The binder covers a patch of short strands, loops and neighbouring helices on a tail assembly chaperone from an unclassified Weaselvirus, where aromatic side chains lie among acidic and small polar ones. All structures and binding effects here come from computation, not measurement.

The target: MKNIALMKQIRERITNDPNSLDMDIWSNDCGTVACIAGHAGIIEKEVVYWSSAYTMTPITDESWTELGARLLGVDEETADFWFHETDNQGALEILDAFIAGEEIDILEVVRETKARQWLEFSDALDEDFDA

The starting antibody Fv, numbered sequentially along each chain: VH: EVQLVQSGGGLVQPGRSLRLSCTASGFFFYSYAMSWVRQAPGKGLEWVGFIDDKEQGSTTEYAASVKGRFTISRDDSKSIAYLQMNSLKTEDTAVYYCTRGGHVISYWGQGTLVTVSS VL: DVVMTQSPLSLPVTPGEPASISCRSSQSVLFMNGRSLLDWYLQKPGQSPQLLIYLNAVRFSGVPDRFSGSGSGTDFTLKISRVEAEDVGVYYCMQTDGDPTRTFGPGTKVDIK

Predicted starting complex, target first:
């Protein structure tokens, strides 16, 4: 069963500081910038800074994906796509849909993410060509 | 369900090389750091090094006693961790364990004996 | 470098009685959220080590509640409230976030009197 209360807490953190969301990382060292799973772990106090590896890590023997799935109440396939295959825009789209109790096509959000990434790559190539 | 099955090992002369393998099953190998720990006969446990999961860039760290001689690697498509041991010394004689985990080492392989002797 | 010590190095026990093992770190063991990065392992005769306690106080899955960990900073204790015959073996503490990244204590051999 989805953890809507936690999803709302995550959404509030991101609304209060939009720069706190970064889907390219699990978490920064101090827990002020993180992906969706990272925010979940920080709020629930289920992560710790492991200084020898210079990274935040789950306090249990779970992977980040398993931790996020458990805390948010989503299956691991959904978590895998959400946490690994979406950018900030796609991740928020999924989060907002889950909070609203709306159906959402996760794979379509992933395709839209890939399309945005391709456009950014294509723009970089055009910029180099025009320069 | 989680299993770490080790292979390799044996008797080698000082200065030679040996590669140990650790085949993982029962979990998503690519999501986990893997460590190597050794135990000299009749002695305690000594951490050798680790390799981080794929998403953390598979970075490695080593104990000072083996740095520059040993290399940890992983093949995520085959779920195998490797310990390449070069320039072996008699003090490298030990049972070598592969383990799963980052800061928490939750599961251990059966151990593989490496004997370095003339 | 972080040096871990354990006391005693040998601990003869009588089944049914409590036992206590000390672990000390030469440097403060890192912690976050009131948790110390200090683990305990048991190596039973002829077996690979097994995790008992992680984060100083959290029992690993399947570990009986007679095992408990406590302490902070540089001083840590593993307690067995009522020793059973199956508890014999060598107990190791390990710091998991230092230089070197991991350091085991020398071990405490627990054996029946």
């Amino acid at each position: 069963m989805k953890n809507i209360a936690l999803m709302k807490q995550i959404r509030e953190r991101i609304t209060n500081d939009p720069n706190s969301l970064d889907m390219d990382i699990w978490s920064n060292d101090c827990g002020t910038v993180a992906c969706i799973a990272g925010h979940a772990g920080i709020i629930e106090k289920e992560v710790v800074y492991w200084s020898s590896a210079y990274t935040m890590t789950p306090i249990t023997d779970e992977s980040w994906t398993e931790l996020g799935a458990r805390l948010l109440g989503v299956d691991e396939e959904t978590a895998d796509f959400w946490f690994h295959e979406t950018d900030n825009q796609g991740a928020l789209e999924i989060l907002d849909a889950f909070i609203a109790g709306e159906e959402i096509d996760i794979l379509e959000v992933v395709r839209e993410t890939k399309a945005r990434q391709w456009l950014e790559f294509s723009d970089a190539l055009d910029e180099d060509f025009d320069a | 369900e989680v299993q770490l099955v080790q292979s390799g090992g044996g008797l080698v002369q000082p200065g030679r090389s040996l590669r140990l393998s650790c085949t993982a099953s029962g979990f998503f190998f690519y999501s986990y750091a893997m460590s190597w720990v050794r135990q000299a006969p009749g002695k305690g446990l000594e951490w050798v090094g680790f390799i981080d999961d794929k998403e953390q860039g598979s970075t490695t760290e080593y104990a000072a006693s083996v740095k520059g001689r040993f290399t940890i690697s992983r093949d995520d498509s085959k779920s195998i961790a490797y310990l390449q041991m070069n320039s072996l010394k008699t003090e490298d004689t030990a049972v070598y364990y592969c383990t799963r985990g980052g800061h928490v080492i939750s599961y251990w392989g059966q151990g593989t004996l490496v004997t370095v002797s003339s | 470098d972080v040096v871990m010590t354990q006391s005693p190095l040998s601990l003869p026990v009588t089944p049914g009685e409590p036992a206590s093992i000390s672990c000390r770190s030469s440097q403060s063991v890192l912690f976050m959220n009131g948790r110390s990065l200090l683990d305990w392992y048991l190596q039973k005769p002829g077996q690979s080590p097994q995790l008992l306690i992680y984060l100083n106080a959290v029992r690993f899955s399947g570990v009986p509640d007679r095992f408990s960990g406590s302490g902070s900073g540089t001083d840590f204790t593993l307690k067995i409230s009522r020793v059973e015959a199956e508890d014999v073996g060598v107990y190791y503490c390990m710091q998991t976030d230092g230089d070197p990244t991991r350091t085991f204590g020398p071990g405490t051999k627990v054996d029946i009197k």

Problem: Is tryptophan in place of heavy-chain Tyr32, in CDR-H1, predicted to hurt binding?

Solution: No, it is predicted to help, and it enters the working design. Tyrosine rests on the target's Ser63 and hydrogen-bonds to Glu66. Tryptophan gives up that bond but lies across Asp61, Glu62 and Ser63, so broad coverage of this loop appears to be worth more. Heavy-chain Asp52 and Asp53 also gain hydrogen bonds to the target's Thr55 and Trp26.

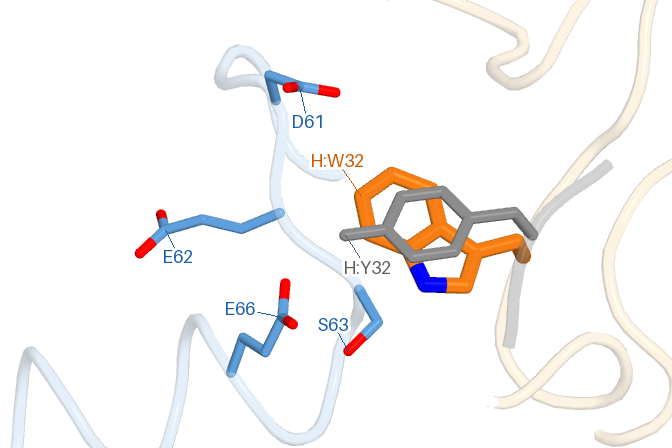
Tryptophan (orange) in place of heavy-chain Tyr32 (gray), with target Asp61, Glu62, Ser63 and Glu66 (blue). Each close-up shows one of several predicted models, with close polar atoms joined by dashes; the text counts only contacts that most of the models share.

Problem: True or false: phenylalanine in place of heavy-chain Gln56, in CDR-H2, is expected to favor binding.

Solution: False; it is expected to disfavor binding and is dropped. Glutamine lies against the target's Trp26 and hydrogen-bonds to Thr55 and the Met56 backbone. A phenyl ring cannot make those bonds, which may explain the loss, though the variant has no reliable pose to inspect.

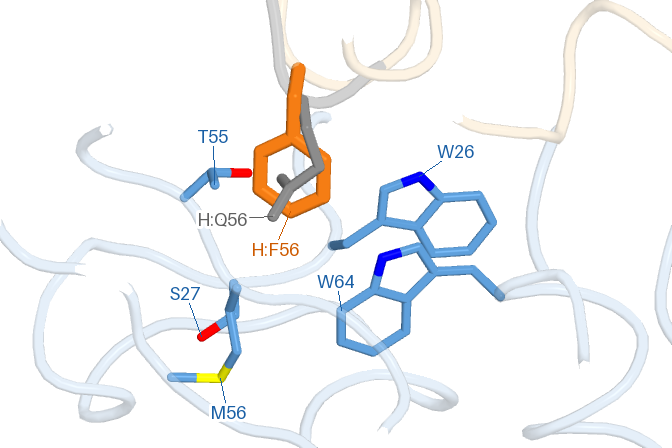
Phenylalanine in place of heavy-chain Gln56, with target Trp26, Thr55 and Met56.

Problem: Could you check whether asparagine in place of heavy-chain Ser31, with histidine in place of light-chain Pro100, gives the target a stronger predicted partner?

Solution: No, a weaker one, so neither stays. Asparagine hydrogen-bonds to the target's His84, which serine only grazes, and the CDR-L3 histidine newly reaches Ser51 and Ser52. However, light-chain Phe31 loses the target's Val48 and Ile59. Those hydrophobic contacts may outweigh the polar gains.

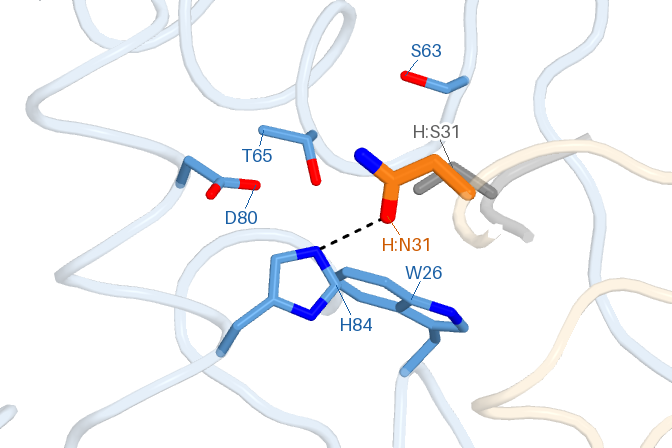
Asparagine in place of heavy-chain Ser31, with target Ser63, Thr65 and His84.

Problem: Does tryptophan in place of heavy-chain Ser31, with serine in place of light-chain Met32, hurt modelled binding?

Solution: No, it helps greatly, and both join the working design. Where serine hardly reaches the target, tryptophan spreads over Ser63, Thr65, Glu66, Glu76, Asp80 and His84, and hydrogen-bonds to Asp80. The CDR-L1 substitution gives up methionine's contact with the target's Lys45. A large ring with a hydrogen-bond donor seems well suited to this acidic surface, but the step cannot divide the credit.

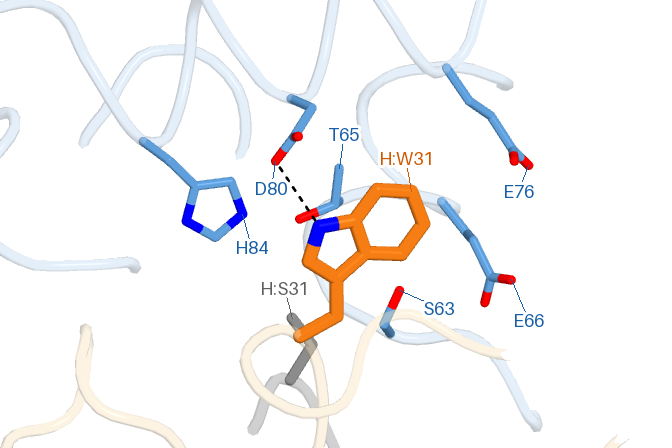
Tryptophan in place of heavy-chain Ser31, with target Thr65, Glu66, Glu76, Asp80 and His84.

Problem: True or false: tyrosine in place of heavy-chain Trp31, with glycine in place of light-chain Thr101, would favor predicted binding.

Solution: False; the pair strongly disfavors it and is discarded. Tyrosine keeps the bond to the target's Asp80 but misses Glu66 and Glu76. In CDR-L3, glycine makes backbone hydrogen bonds to the target's Trp50 and Ser52 but lacks threonine's packing against them. Both sites lose coverage, and either could be responsible.

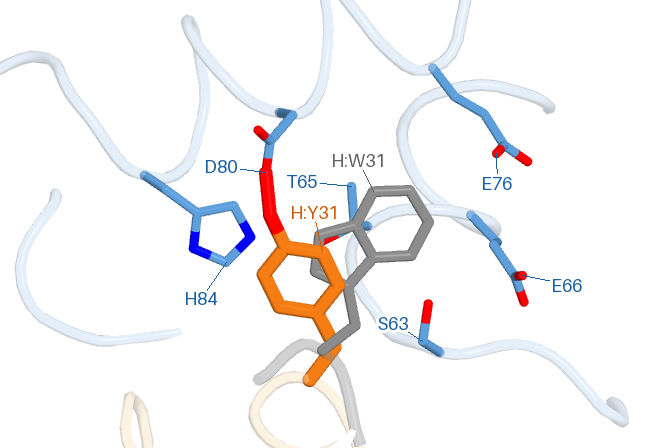
Tyrosine in place of heavy-chain Trp31, with target Glu66, Glu76 and Asp80.

Problem: Would tryptophan in place of heavy-chain Asp53, with phenylalanine in place of light-chain Thr96, make a stronger computed partner?

Solution: No, a far weaker one, and the working design stands. The CDR-H2 aspartate touches and hydrogen-bonds to the target's Trp26, while the CDR-L3 threonine bonds through its backbone to Trp50. Bulky rings might crowd these sites, but without a dependable pose that remains a guess.

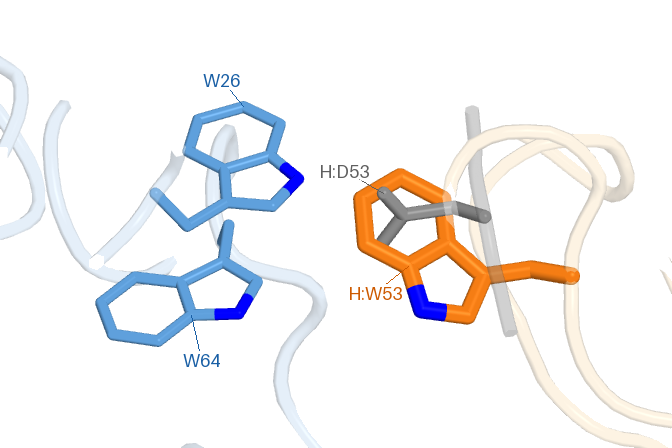
Tryptophan in place of heavy-chain Asp53, with target Trp26 and Trp64.

Problem: Is methionine in place of light-chain Leu37, in CDR-L1, expected to hurt binding?

Solution: No, it is expected to help, and it is carried forward. Neither side chain touches the target consistently, so direct contacts do not explain the gain. Heavy-chain His103 picks up hydrogen bonds to the backbone of the target's Pro58 and Ile59, suggesting that the flexible methionine may help CDR-H3 settle.

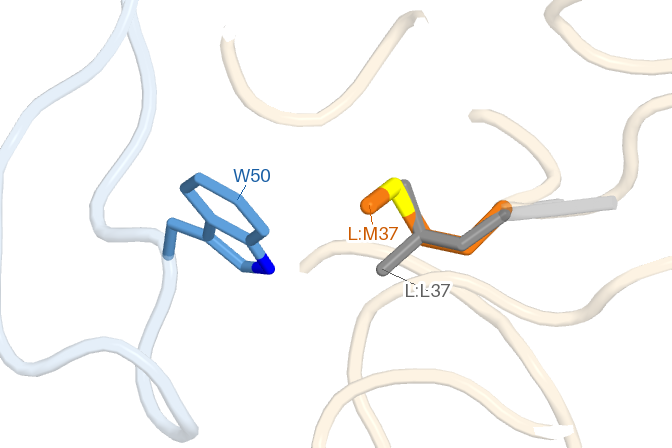
Methionine in place of light-chain Leu37, with target Trp50.

Problem: True or false: isoleucine in place of light-chain Phe31, with glutamine in place of light-chain Gly98, is predicted to favor binding.

Solution: False; it is predicted to disfavor binding, and both are set aside. Isoleucine still meets the target's Val48, and glutamine, like glycine, only brushes Ser52, so these contacts explain little. The light chain gains contacts elsewhere, but heavy-chain Phe50 loses the target's Ala53 and heavy-chain Asp52 loses Thr55, perhaps a poor trade.

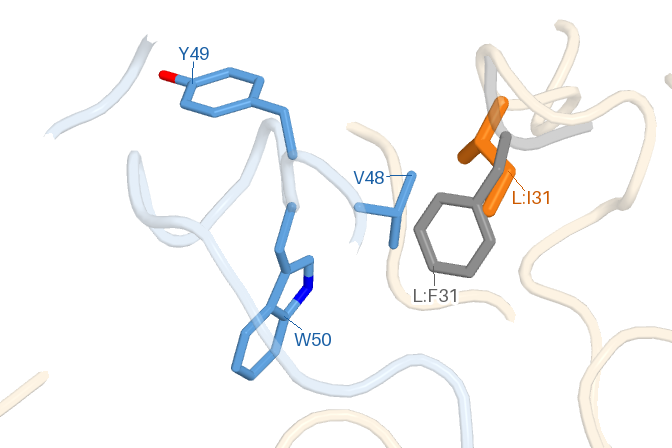
Isoleucine in place of light-chain Phe31, with target Val48, Tyr49 and Trp50.

Problem: Can you check whether asparagine in place of heavy-chain His103, with glycine in place of light-chain Tyr54, yields a stronger modelled partner?

Solution: No, a much weaker one, which is not kept. The CDR-H3 histidine fits against the target's Trp50, Thr57 and Ile59 and bonds to the Pro58 and Ile59 backbone, whereas asparagine merely skims them. Glycine removes the framework tyrosine's contact with the target's Thr60 and Asp61. The binder shifts, plausibly because both rings help to seat it.

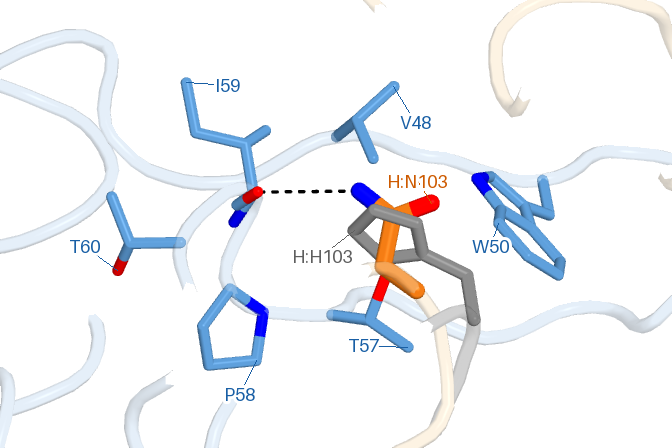
Asparagine in place of heavy-chain His103, with target Trp50, Thr57, Pro58 and Ile59.

Problem: Does lysine in place of heavy-chain Trp32, with serine in place of heavy-chain Asp52, hurt predicted binding?

Solution: Yes, badly, so neither is adopted. Lysine forms a salt bridge with the target's Glu66 and bonds to the Asp61 backbone, but tryptophan's packing along the loop disappears. Serine loses aspartate's bond to the target's Thr55, and heavy-chain Tyr30 and Trp31 lose theirs to Asp80. Matching charge apparently cannot cover these combined losses.

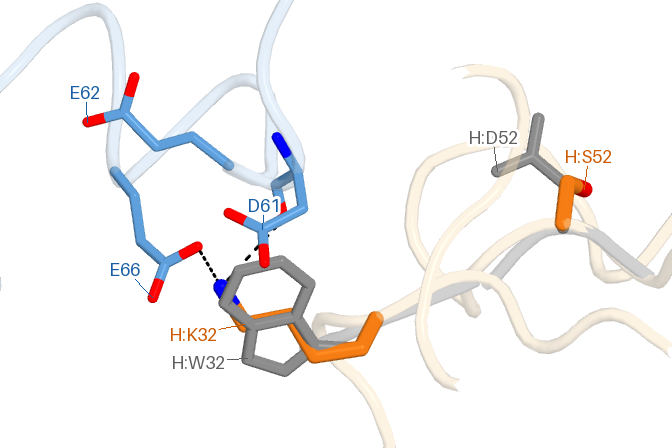
Lysine and serine in place of heavy-chain Trp32 and Asp52, with target Asp61, Glu62 and Glu66, and the old binder laid onto the new pose.

Problem: True or false: alanine in place of light-chain Tyr54, with tyrosine in place of light-chain Phe60, should favor computed binding.

Solution: False; it greatly disfavors computed binding, and the working design is unchanged. Alanine loses hold of the target's Thr60 and Asp61, and the new CDR-L2 tyrosine scarcely meets Asp61, on which phenylalanine rests. Both steps that shrink light-chain Tyr54 fare badly, hinting that its ring matters, though neither isolates it.

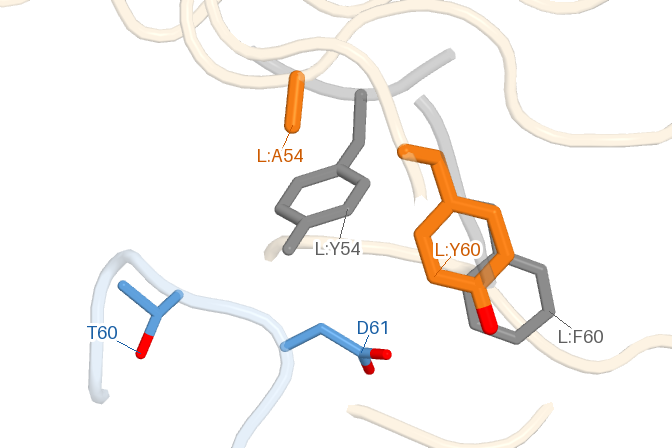
Alanine and tyrosine in place of light-chain Tyr54 and Phe60, with target Thr60 and Asp61.

Problem: Does tyrosine in place of heavy-chain Asp53 offer the target a stronger predicted partner?

Solution: No, a far weaker one, so aspartate stays. Tyrosine still lies against the target's Trp26 but exchanges the hydrogen bond there for one to Trp64. Heavy-chain Trp31 loses the target's His84, and heavy-chain Gln56 loses the Ser27 backbone. As with tryptophan here, the ring may be too bulky to leave its neighbours undisturbed.

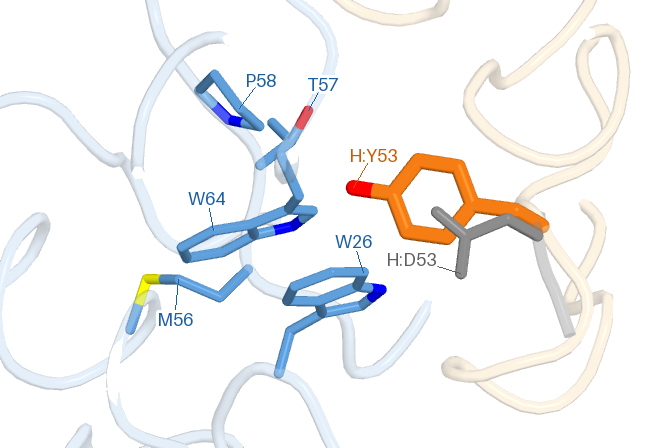
Tyrosine in place of heavy-chain Asp53, with target Trp26 and Trp64.

Problem: Is histidine in place of heavy-chain Trp32 expected to hurt binding?

Solution: Yes, it is expected to hurt severely and is rejected. The smaller ring keeps the target's Ser63 but lets go of Asp61 and Glu62, and heavy-chain Trp31 loses Ser63. Aromatic character alone seems insufficient without tryptophan's breadth.

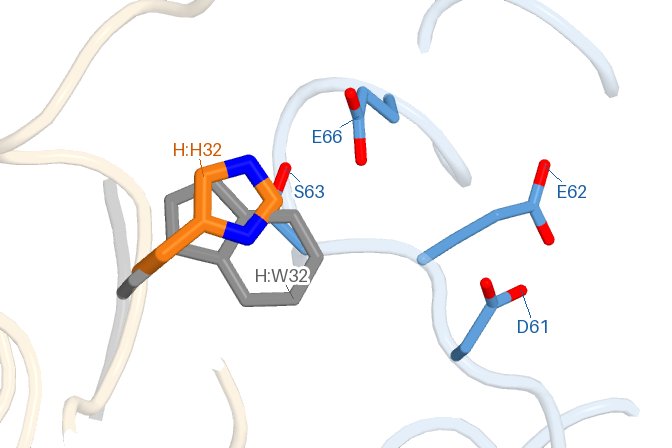
Histidine in place of heavy-chain Trp32, with target Asp61, Glu62 and Ser63.

Problem: True or false: leucine in place of heavy-chain Trp32 would favor modelled binding.

Solution: False; it sharply disfavors it, and tryptophan remains. No trustworthy pose emerges, so the new contacts are unknown. Leucine is hydrophobic but lacks the wide, flat face that tryptophan lays over the target's Asp61, Glu62 and Ser63, which is probably what every alternative tried here is missing.

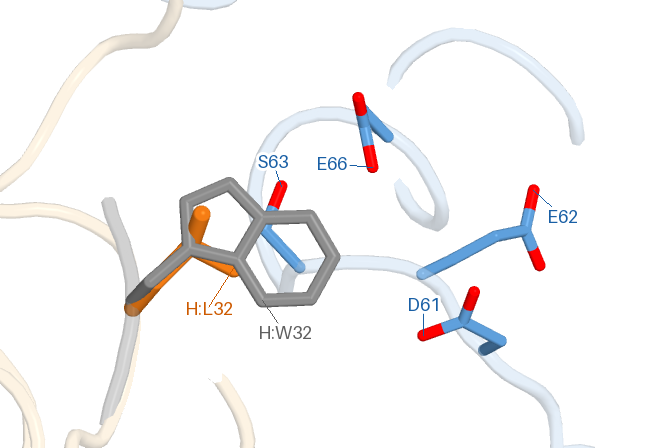
Leucine in place of heavy-chain Trp32, laid onto the earlier design's pose, with target Asp61, Glu62 and Ser63.

The best design carries heavy-chain Trp31 and Trp32 with light-chain Ser32 and Met37. It is predicted to bind far better than the start, through a confidently modelled interface.

Its sequence: VH: EVQLVQSGGGLVQPGRSLRLSCTASGFFFYWWAMSWVRQAPGKGLEWVGFIDDKEQGSTTEYAASVKGRFTISRDDSKSIAYLQMNSLKTEDTAVYYCTRGGHVISYWGQGTLVTVSS VL: DVVMTQSPLSLPVTPGEPASISCRSSQSVLFSNGRSMLDWYLQKPGQSPQLLIYLNAVRFSGVPDRFSGSGSGTDFTLKISRVEAEDVGVYYCMQTDGDPTRTFGPGTKVDIK

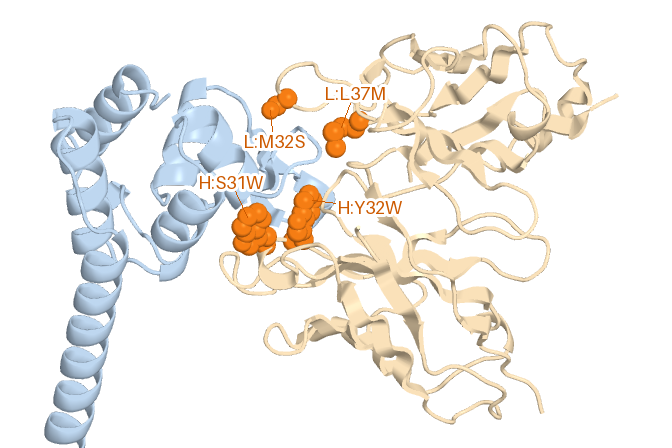
The final complex, with the target pale blue, the binder pale orange and the substituted side chains as orange spheres.

For this target, the predictions favor broad rings in CDR-H1: tryptophan at heavy-chain position 32 over the target's Asp61 to Ser63 and, on evidence from paired substitutions, at position 31 reaching Glu76, Asp80 and His84. In CDR-H2 they favor the polar heavy-chain Asp53 and Gln56 beside the target's Trp26. Paired steps also support keeping heavy-chain Asp52 bonded to the target's Thr55, heavy-chain His103 along Thr57 to Ile59, light-chain Tyr54 over Thr60 and Asp61, and light-chain Thr96 and Thr101 at Trp50. Methionine is preferred to leucine at light-chain position 37, apparently indirectly. The predictions argue against shrinking the interface rings, putting aromatics at heavy-chain positions 53 or 56, and giving up broad packing for a new hydrogen bond or salt bridge.